# Fitting a nanobody to a tRNA-specific adenosine deaminase

A surface that mixes oily side chains, charges and exposed backbone poses a chemical problem: a binder has to cover the nonpolar parts without stripping water from polar groups it cannot satisfy. This site on an alphaproteobacterial tRNA-specific adenosine deaminase presented that mixture across several helices and loops. All structures and effects here were computed rather than measured, with each edit judged by comparing predicted interfaces.

Target sequence: MNDSKISQTPPNTEAHTTPMQRALVEAKAAAARGEVPVGAVITNPKGYVIAANGNRIIEYADPTAHAEILVIREATSVLQNERLVGCNLYVTLEPCPMCAGAISLARIKRLYYGAADEKAGGADHGVRLFSHPSCHHRPEVYGGIEEFACATILRDFFAVKRQS

Starting nanobody sequence: DVQLVESGGGLVQPGGSLRLSCAASGFTFDDAVTSWFRQAPGKEREFIGAISWRGGTEYYADSEKGRFTISRDNSKNTLYLQMNSLRPEDTAVYYCAAFKFYDYSPRNYEGYWGQGTLVTVSS

Modelled complex:
Amino acid sequence: MNDSKISQTPPNTEAHTTPMQRALVEAKAAAARGEVPVGAVITNPKGYVIAANGNRIIEYADPTAHAEILVIREATSVLQNERLVGCNLYVTLEPCPMCAGAISLARIKRLYYGAADEKAGGADHGVRLFSHPSCHHRPEVYGGIEEFACATILRDFFAVKRQS
Amino acid sequence: DVQLVESGGGLVQPGGSLRLSCAASGFTFDDAVTSWFRQAPGKEREFIGAISWRGGTEYYADSEKGRFTISRDNSKNTLYLQMNSLRPEDTAVYYCAAFKFYDYSPRNYEGYWGQGTLVTVSS
């Protein structure tokens, strides 16, 4: 029935496509839907992408439908486990406090984010949730991944209309 | 107060056409992304397409097969949806939405929704 996945050699055919580049594809798709252009990806411990999505706040009429929340839910379904131990999450914008909390609850091993959110972030800026005494699990955090590309998508989306 | 009001819905035969309008009051579209959505009975709300404040950057959901055209007239502060070759499957409440984004934060925006206009495609 579904034999195509056994015959593939996916890592070698996509050697120049990184998980953050895949998250950027999702961010661009979100922008095209009129969503804030944030994209996210979860990789399993072997580095394979098991979930990819972008913001769908508008589409779902759900203020919590952030890219990070959606990929956590997708990945837990794929792995049949409420914990994502050993998995890495890549997101184009620093997670907000809600998403930082979800990342901790999911036991994500590493968080990679692109653009910083200095005012409303939850990881390295803003509330800095992972440094809070009540945060039981803290991922390793790496910001600035593909930062220029991630920031550019956001900047272009938020540009004030100055033409014409 | 900001309002979005859809009009132009109604009963149409299969193969027919309708033009929906969405008039804005209380703000202008000049820095907003404007979108059309629809919701068929018992289904989730479905994205149709969006058009930026520049007017020339149009995006349509992949499921749209070129039957629908989004346009807007900034001088009238009105968004349009031209629907052609209508099918019974297009029966839904059609909503317009506007998303006004600010320079201060990537998450700092306001979303506005109309009340919807019913389109019924039936013999």
């Amino acid at each position: 029935m579904n034999d195509s996945k056994i015959s593939q050699t996916p890592p070698n055919t996509e050697a120049h496509t990184t998980p953050m580049q895949r998250a950027l594809v999702e961010a661009k798709a979100a922008a095209a839907r009129g969503e804030v252009p944030v994209g996210a990806v979860i990789t399993n411990p072997k580095g394979y992408v098991i979930a990819a999505n972008g913001n769908r706040i508008i589409e779902y009429a759900d203020p919590t439908a952030h890219a990070e929340i959606l990929v956590i839910r997708e990945a837990t379904s794929v792995l049949q486990n409420e914990r994502l131990v050993g998995c890495n999450l890549y997101v184009t914008l620093e997670p907000c406090p809600m998403c930082a909390g979800a990342i901790s609850l999911a036991r994500i091993k590493r968080l990679y984010y692109g653009a910083a959110d200095e005012k409303a972030g939850g990881a390295d800026h803003g509330v800095r949730l992972f440094s809070h005494p009540s945060c039981h699990h803290r991922p390793e955090v790496y910001g600035g991944i593909e930062e220029f590309a991630c920031a550019t998508i956001l900047r272009d989306f938020f540009a004030v209309k100055r033409q014409s | 107060d900001v309002q979005l009001v859809e009009s132009g819905g109604g009963l149409v035969q299969p193969g027919g056409s309708l033009r929906l309008s969405c008039a804005a009051s209380g703000f202008t579209f000049d820095d907003a992304v404007t979108s059309w959505f629809r919701q068929a009975p018992g289904k989730e709300r479905e994205f149709i397409g969006a058009i930026s404040w520049r007017g020339g950057t149009e995006y349509y959901a992949d499921s749209e097969k070129g039957r629908f055209t989004i346009s807007r007239d900034n001088s009238k502060n009105t968004l349009y949806l031209q629907m052609n070759s209508l099918r019974p499957e297009d029966t839904a409440v059609y909503y317009c939405a506007a998303f006004k984004f600010y320079d201060y934060s990537p998450r700092n925006y306001e979303g506005y929704w109309g009340q919807g206009t019913l389109v019924t495609v039936s013999s």

Each candidate carried one edit to the parent, the best design at that point. Numbering is sequential along each chain and follows no antibody scheme; CDR1, CDR2 and CDR3 are the nanobody's variable loops.

## Y109G in CDR3

With Y109G, predicted recognition of the target was poorer. The binder's Tyr109 had only grazed target Ile57, yet the glycine candidate could not be placed reliably. Losing the ring and freeing the backbone may have loosened CDR3, and the parent was kept.

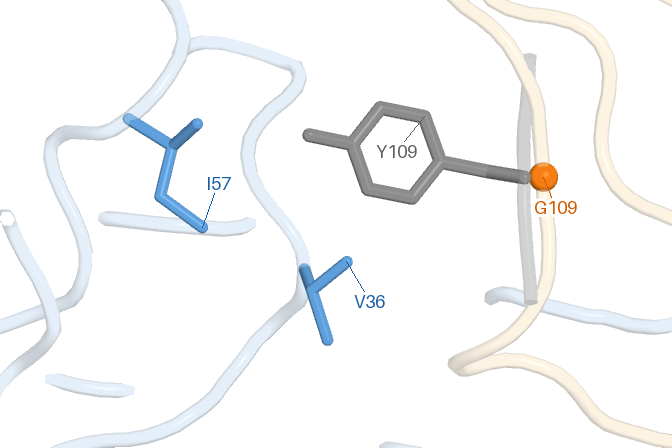
Y109G on the parent's pose, with the old side chain gray, the new residue orange, and target Val36 and Ile57 blue. Throughout, dashed lines are the polar contacts of just the one model drawn; some don't hold up in repeat predictions, and the text doesn't count them.

## Y102F in CDR3

Once Y102F was introduced, the nanobody became a weaker predicted binder. Its Tyr102 had no stable contact with the target, but removing the hydroxyl left the binding orientation uncertain. The contacts did not explain this, and tyrosine stayed.

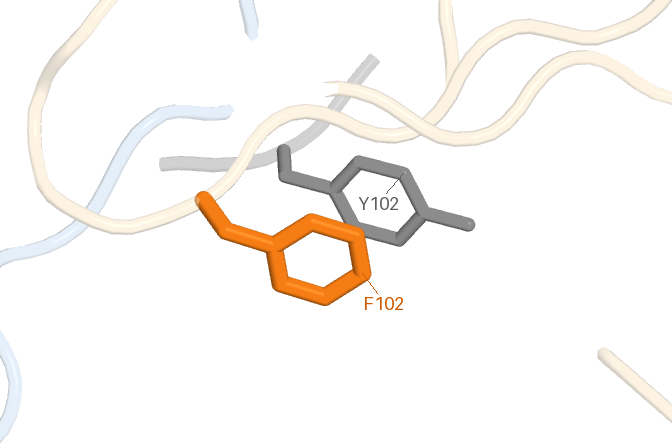
Y102F, with no target residue near enough to show.

## W53S in CDR2

With W53S in place, the nanobody was expected to bind about as before. Its Trp53 had rested against target Lys161, whereas serine, in a shifted pose, hydrogen-bonded to the backbone of target Ala159. Binder Phe47 also reached target Ala32. These gains may have offset the lost ring, but the edit was not carried forward.

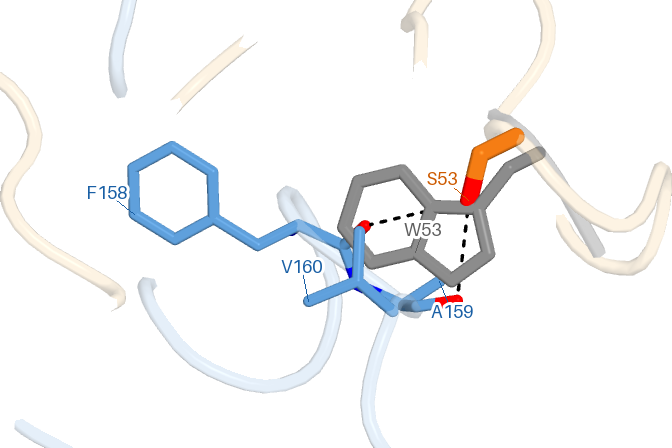
W53S beside target Phe158, Ala159 and Val160, with the parent laid onto the new pose.

## Y104D in CDR3

The predicted effect of Y104D on binding was strongly positive. The binder's Tyr104 had lacked a steady partner, while aspartate lay against target Val160 and Lys161. The pose shifted, bringing binder Val33, Phe47 and Ser52 onto target Phe158, Ala32 and Phe157, respectively. A short, negative side chain plausibly suited the neighborhood of a lysine, although no salt bridge between them was modelled. This candidate became the parent.

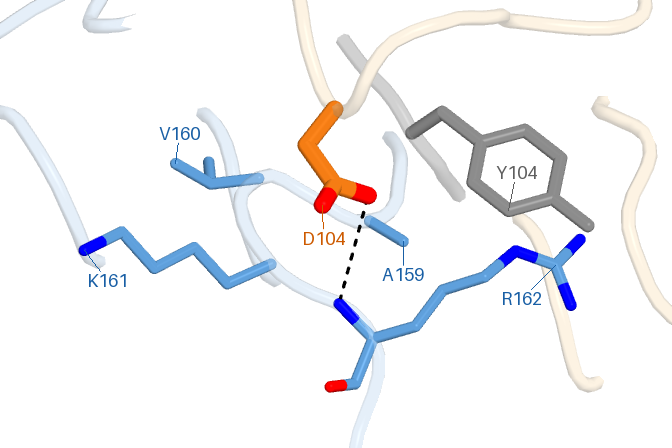
Y104D beside target Ala159, Val160, Lys161 and Arg162.

## S52Y in CDR2

S52Y was flagged for a large predicted loss of affinity. The binder's Ser52 had hydrogen-bonded to the backbone of target Asp156 and touched target Phe157. Tyrosine kept the latter contact and reached target Gly34, but lost the bond. The pose moved, and despite new contacts elsewhere, binder Val33, Tyr59 and Asp103 left target Phe158, Phe157 and Lys119, respectively. The ring was probably too bulky, and serine stayed.

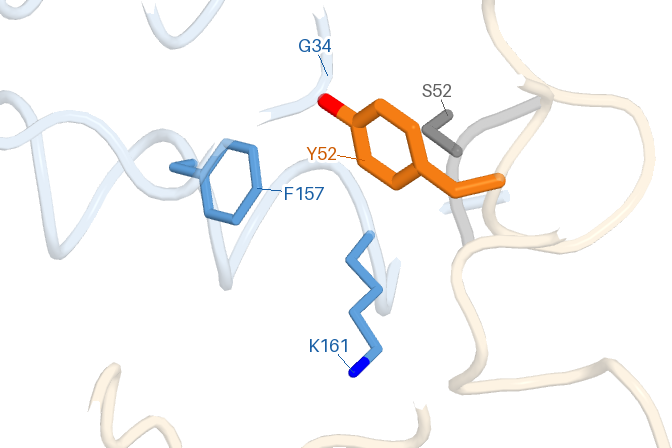
S52Y beside target Gly34, Phe157 and Lys161, with the parent laid onto the new pose.

## P106I in CDR3

The P106I candidate was a far weaker predicted binder than the parent. Binder Pro106 had nestled among target Leu93, Leu154 and Phe158; with isoleucine, no dependable complex emerged. Both residues are nonpolar, so proline's compact shape or its restraint on the backbone probably mattered. Proline was retained.

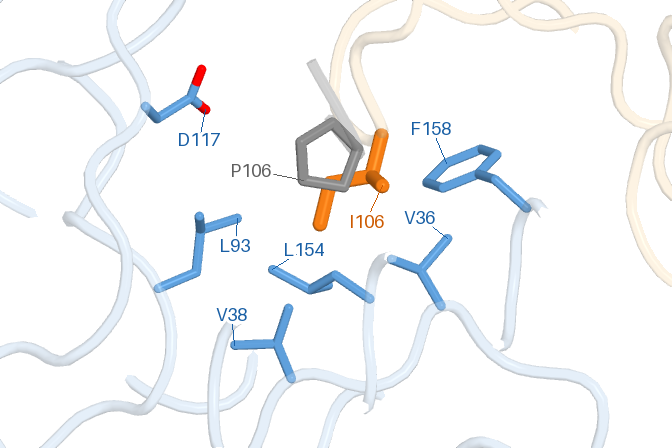
P106I among target Val36, Val38, Leu93, Asp117, Leu154 and Phe158.

## F99Y in CDR3

In the F99Y candidate, modelled recognition was poorer. Either ring touched target Ile58, but the pose changed. Binder Val33 traded target Phe157 and Phe158 for Gly34 and Ile58, and binder Phe37 lost target Ile58. Accommodating a hydroxyl beside a nonpolar patch may have forced this rearrangement, and the edit was dropped.

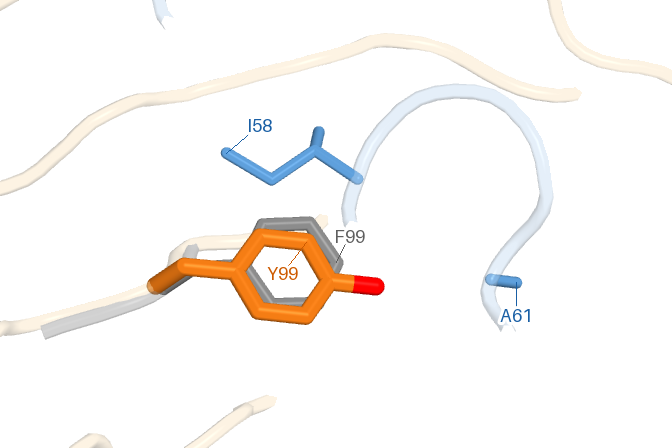
F99Y beside target Ile58 and Ala61, with the parent laid onto the new pose.

## S52R in CDR2

Introducing S52R made the nanobody a weaker predicted binder. Arginine still touched target Phe157 but lacked serine's bond to target Asp156. In the shifted pose, binder Trp53 gained target Val160 and Lys161, while binder Val33 and Tyr59 came away from target Phe157. The long side chain apparently displaced useful packing, and the parent stood.

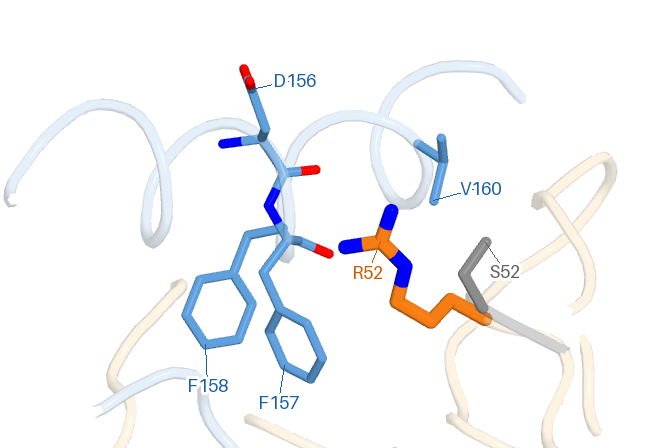
S52R beside target Asp156, Phe157, Phe158 and Val160, with the parent laid onto the new pose.

## R54Y in CDR2

With R54Y, the nanobody was expected to bind more loosely. Its Arg54 had no lasting target contact, and tyrosine merely brushed target Ala159. Elsewhere, binder Arg107 lost its contact with target Cys96. How the edit caused that change in another loop was unclear, and arginine stayed.

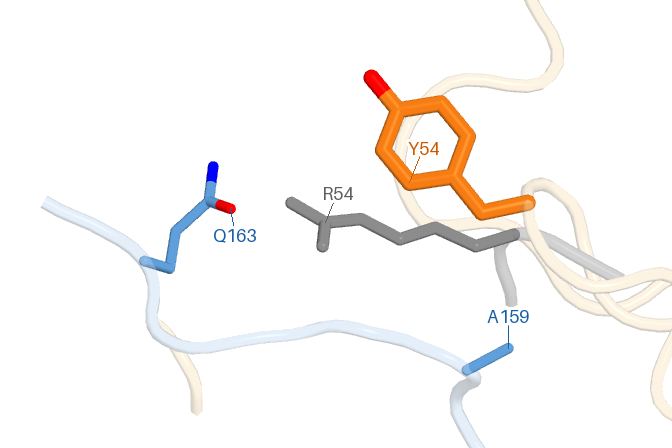
R54Y beside target Ala159 and Gln163.

## D104G in CDR3

The computed effect of D104G on binding was strongly negative. The binder's Asp104 had met target Val160 and Lys161, whereas glycine held neither. Since both tyrosine and glycine fared much worse here, aspartate probably contributed something of its own beyond relief from a bulky ring. It was kept.

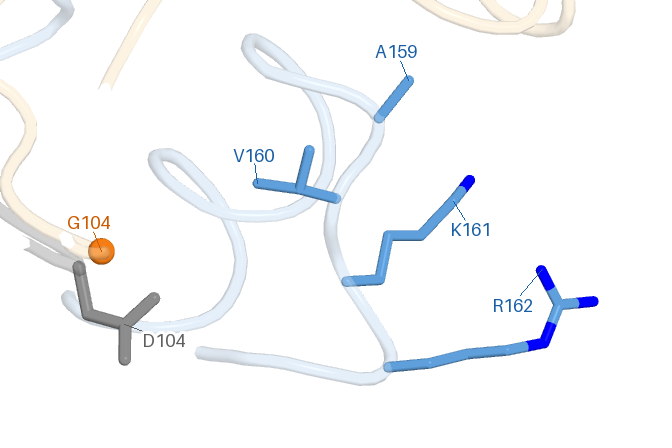
D104G beside target Ala159, Val160, Lys161 and Arg162.

## T57S in CDR2

T57S was flagged for a predicted loss of affinity. The binder's Thr57 had only skimmed target Asp156, while serine formed a hydrogen bond to that residue's backbone. The contacts therefore did not explain the loss, a reminder that an added hydrogen bond need not improve an interface. Threonine stayed.

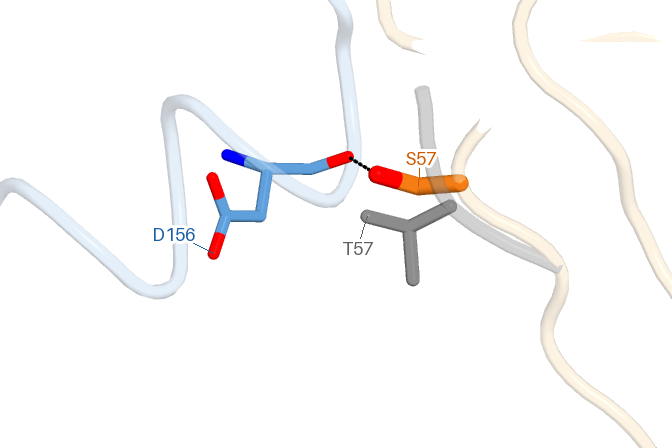
T57S beside target Asp156.

## D31K in CDR1

The D31K candidate was a weaker predicted binder than the parent. Neither residue at binder position 31 held a steady contact, but binder Ser52 lost its packing against target Phe157. A positive charge may have been unwelcome near target Lys161 and Arg162, since charges act without touching. The edit was set aside.

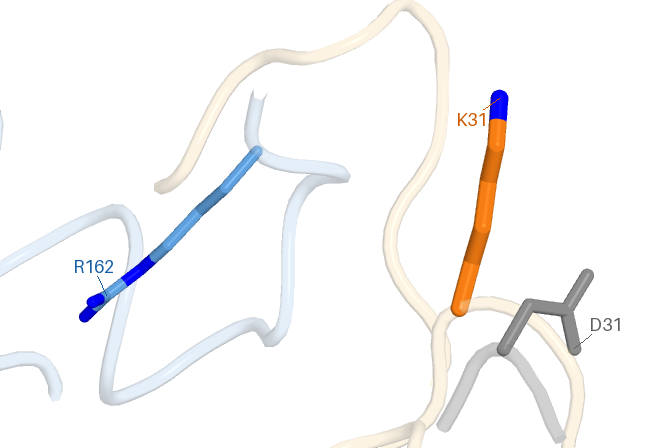
D31K near target Arg162.

## S52I in CDR2

In the S52I candidate, predicted recognition was far poorer. Isoleucine touched target Phe157, as serine had, but the bond to target Asp156 disappeared. The pose shifted: binder Trp53 gained a hydrogen bond to the target backbone, while binder Val33 lost target Phe158 and binder Tyr59 lost target Ala31 and Phe157. A branched side chain without a hydroxyl seemed ill suited here, and serine remained.

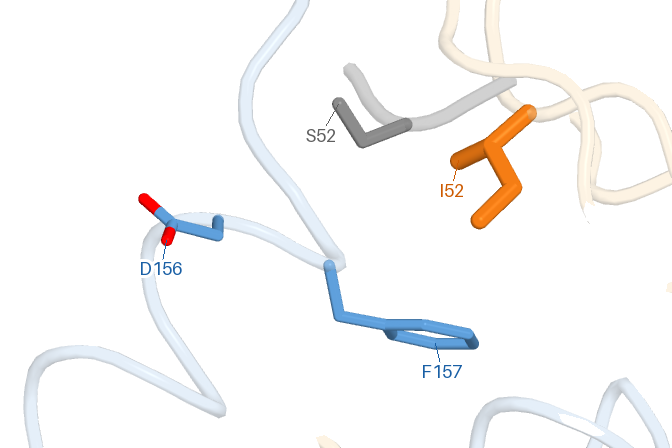
S52I beside target Asp156 and Phe157.

## Y109L in CDR3

Once Y109L was introduced, the nanobody became a much weaker predicted binder. In this parent, binder Tyr109 leaned on target Val36, and leucine failed to keep any steady contact. Together with the glycine result, this suggested a need for tyrosine's reach or flat shape, which a smaller nonpolar group could not supply. Tyrosine was kept.

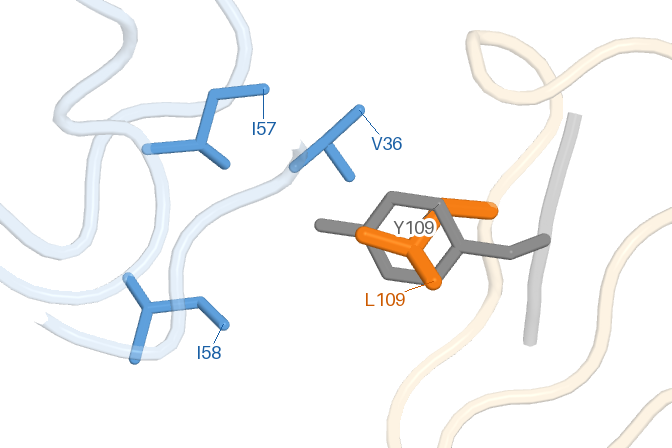
Y109L beside target Val36, Ile57 and Ile58.

## G111L in CDR3

With G111L in place, the nanobody was expected to bind more tightly. Its Gly111 had offered no stable contact, whereas leucine reached target Ile58. Binder Phe99 also gained target Val36, and binder Phe101 gained target Phe157. Leucine probably extended the nonpolar cover over Ile58, shielding more of it from water. This candidate became the parent.

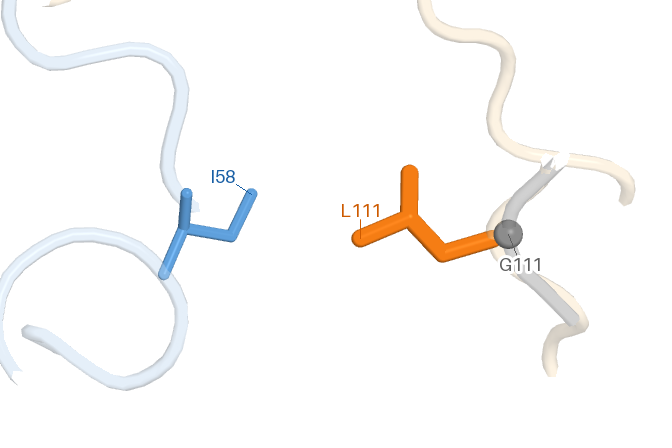
G111L beside target Ile58.

## K100I in CDR3

The predicted effect of K100I on binding was positive. Neither lysine nor isoleucine steadily touched the target, so the benefit appeared indirect. Binder Asp31 gained packing and a salt bridge with target Lys161, and binder Phe99 reached target Phe157, although binder Phe101 lost target Val36. Isoleucine branches close to the backbone and may have helped orient the rings on either side of it. The edit was carried into the new parent.

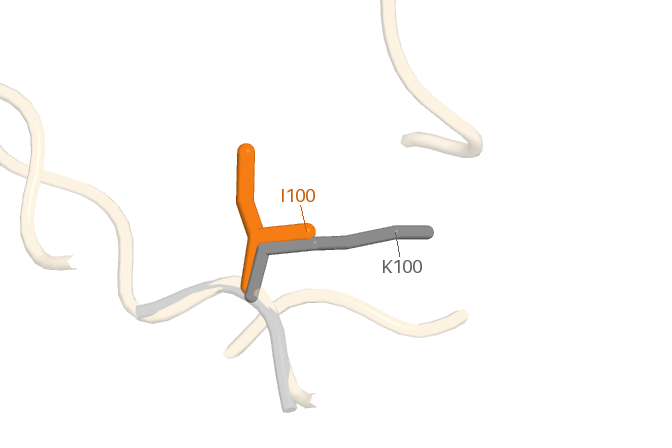
K100I, with no target residue near enough to show.

## F101Y in CDR3

F101Y was flagged for a large predicted loss of affinity. The binder's Phe101 had lain against target Phe157 and Phe158; tyrosine kept Phe158 but exchanged Phe157 for target Val36. Binder Ser52 lost its backbone bond to target Asp156, and binder Val33 and Phe99 lost target Phe158 and Val36, respectively. As at position 99, a hydroxyl seemed to disturb a nonpolar cluster, and phenylalanine stayed.

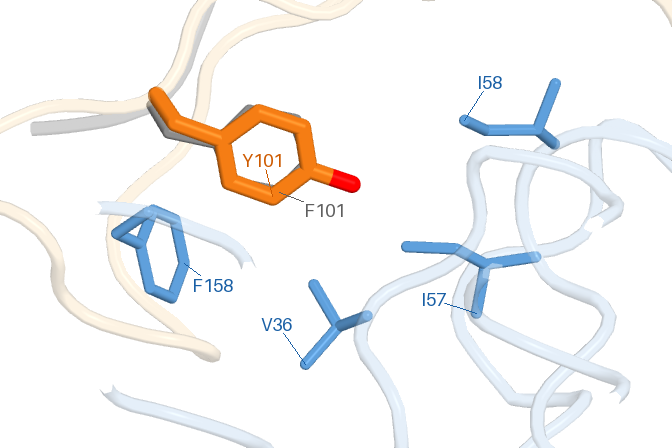
F101Y beside target Val36, Ile57, Ile58 and Phe158, with the parent laid onto the new pose.

## S52M in CDR2

The S52M candidate was a far weaker predicted binder than the parent. Methionine lay against target Asp156 and Phe157 without replacing serine's hydrogen bond. Binder Trp53 gained target Val160, but binder Asp31 lost its packing on target Lys161. All four replacements at position 52 were larger and lost the same bond, so size and bonding could not be separated as causes. Serine was retained.

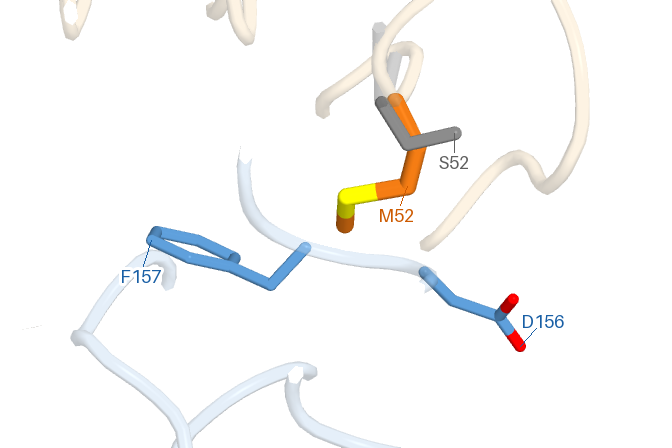
S52M beside target Asp156 and Phe157.

## The design with Y104D, G111L and K100I

The best design carried Y104D, G111L and K100I. It ranked far above the start in predicted binding, and its interface was modelled with confidence.

Final sequence: DVQLVESGGGLVQPGGSLRLSCAASGFTFDDAVTSWFRQAPGKEREFIGAISWRGGTEYYADSEKGRFTISRDNSKNTLYLQMNSLRPEDTAVYYCAAFIFYDDSPRNYELYWGQGTLVTVSS

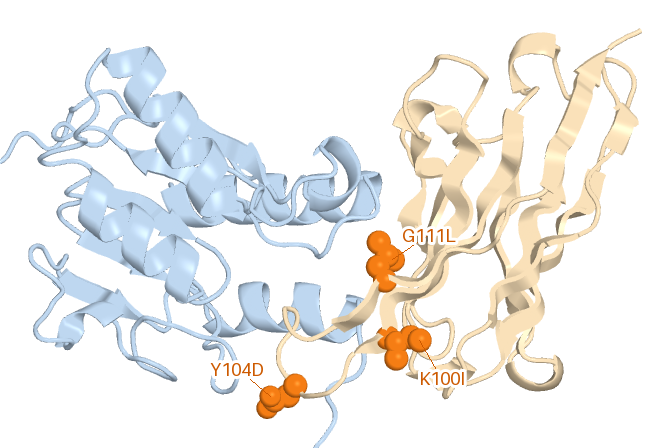
The final complex, with the target pale blue, the binder pale orange, and the side chains changed by Y104D, G111L and K100I as orange spheres.

## What this target wants from a binder

The predictions favored close nonpolar cover of target Val36, Ile58, Phe157 and Phe158. On the binder, that meant phenylalanine at 99 and 101, tyrosine at 109 and leucine at 111, supported by Val33, Phe37, Tyr59 and Trp113. Compact binder Pro106 suited the patch formed by target Leu93, Leu154 and Phe158, while binder Ile100 helped without a steady contact of its own.

Among polar residues, the predictions favored a small serine at binder position 52, bonded to the backbone of target Asp156, and aspartates at binder positions 31 and 104, near the target loop bearing Val160 and Lys161. Binder Arg107 formed salt bridges with target Glu68 and Asp117 and hydrogen bonds to target His66 and the Glu94 backbone. It looked like an anchor, though no edit tested it.

The changes to avoid, according to these predictions, were larger side chains at binder position 52, hydroxyls on the rings at 99 and 101, a positive charge at 31, and the loss of Asp104, Pro106 or Tyr109. They also favored keeping binder Arg54, Thr57 and Tyr102, whose sparse contacts did not make them safe to change.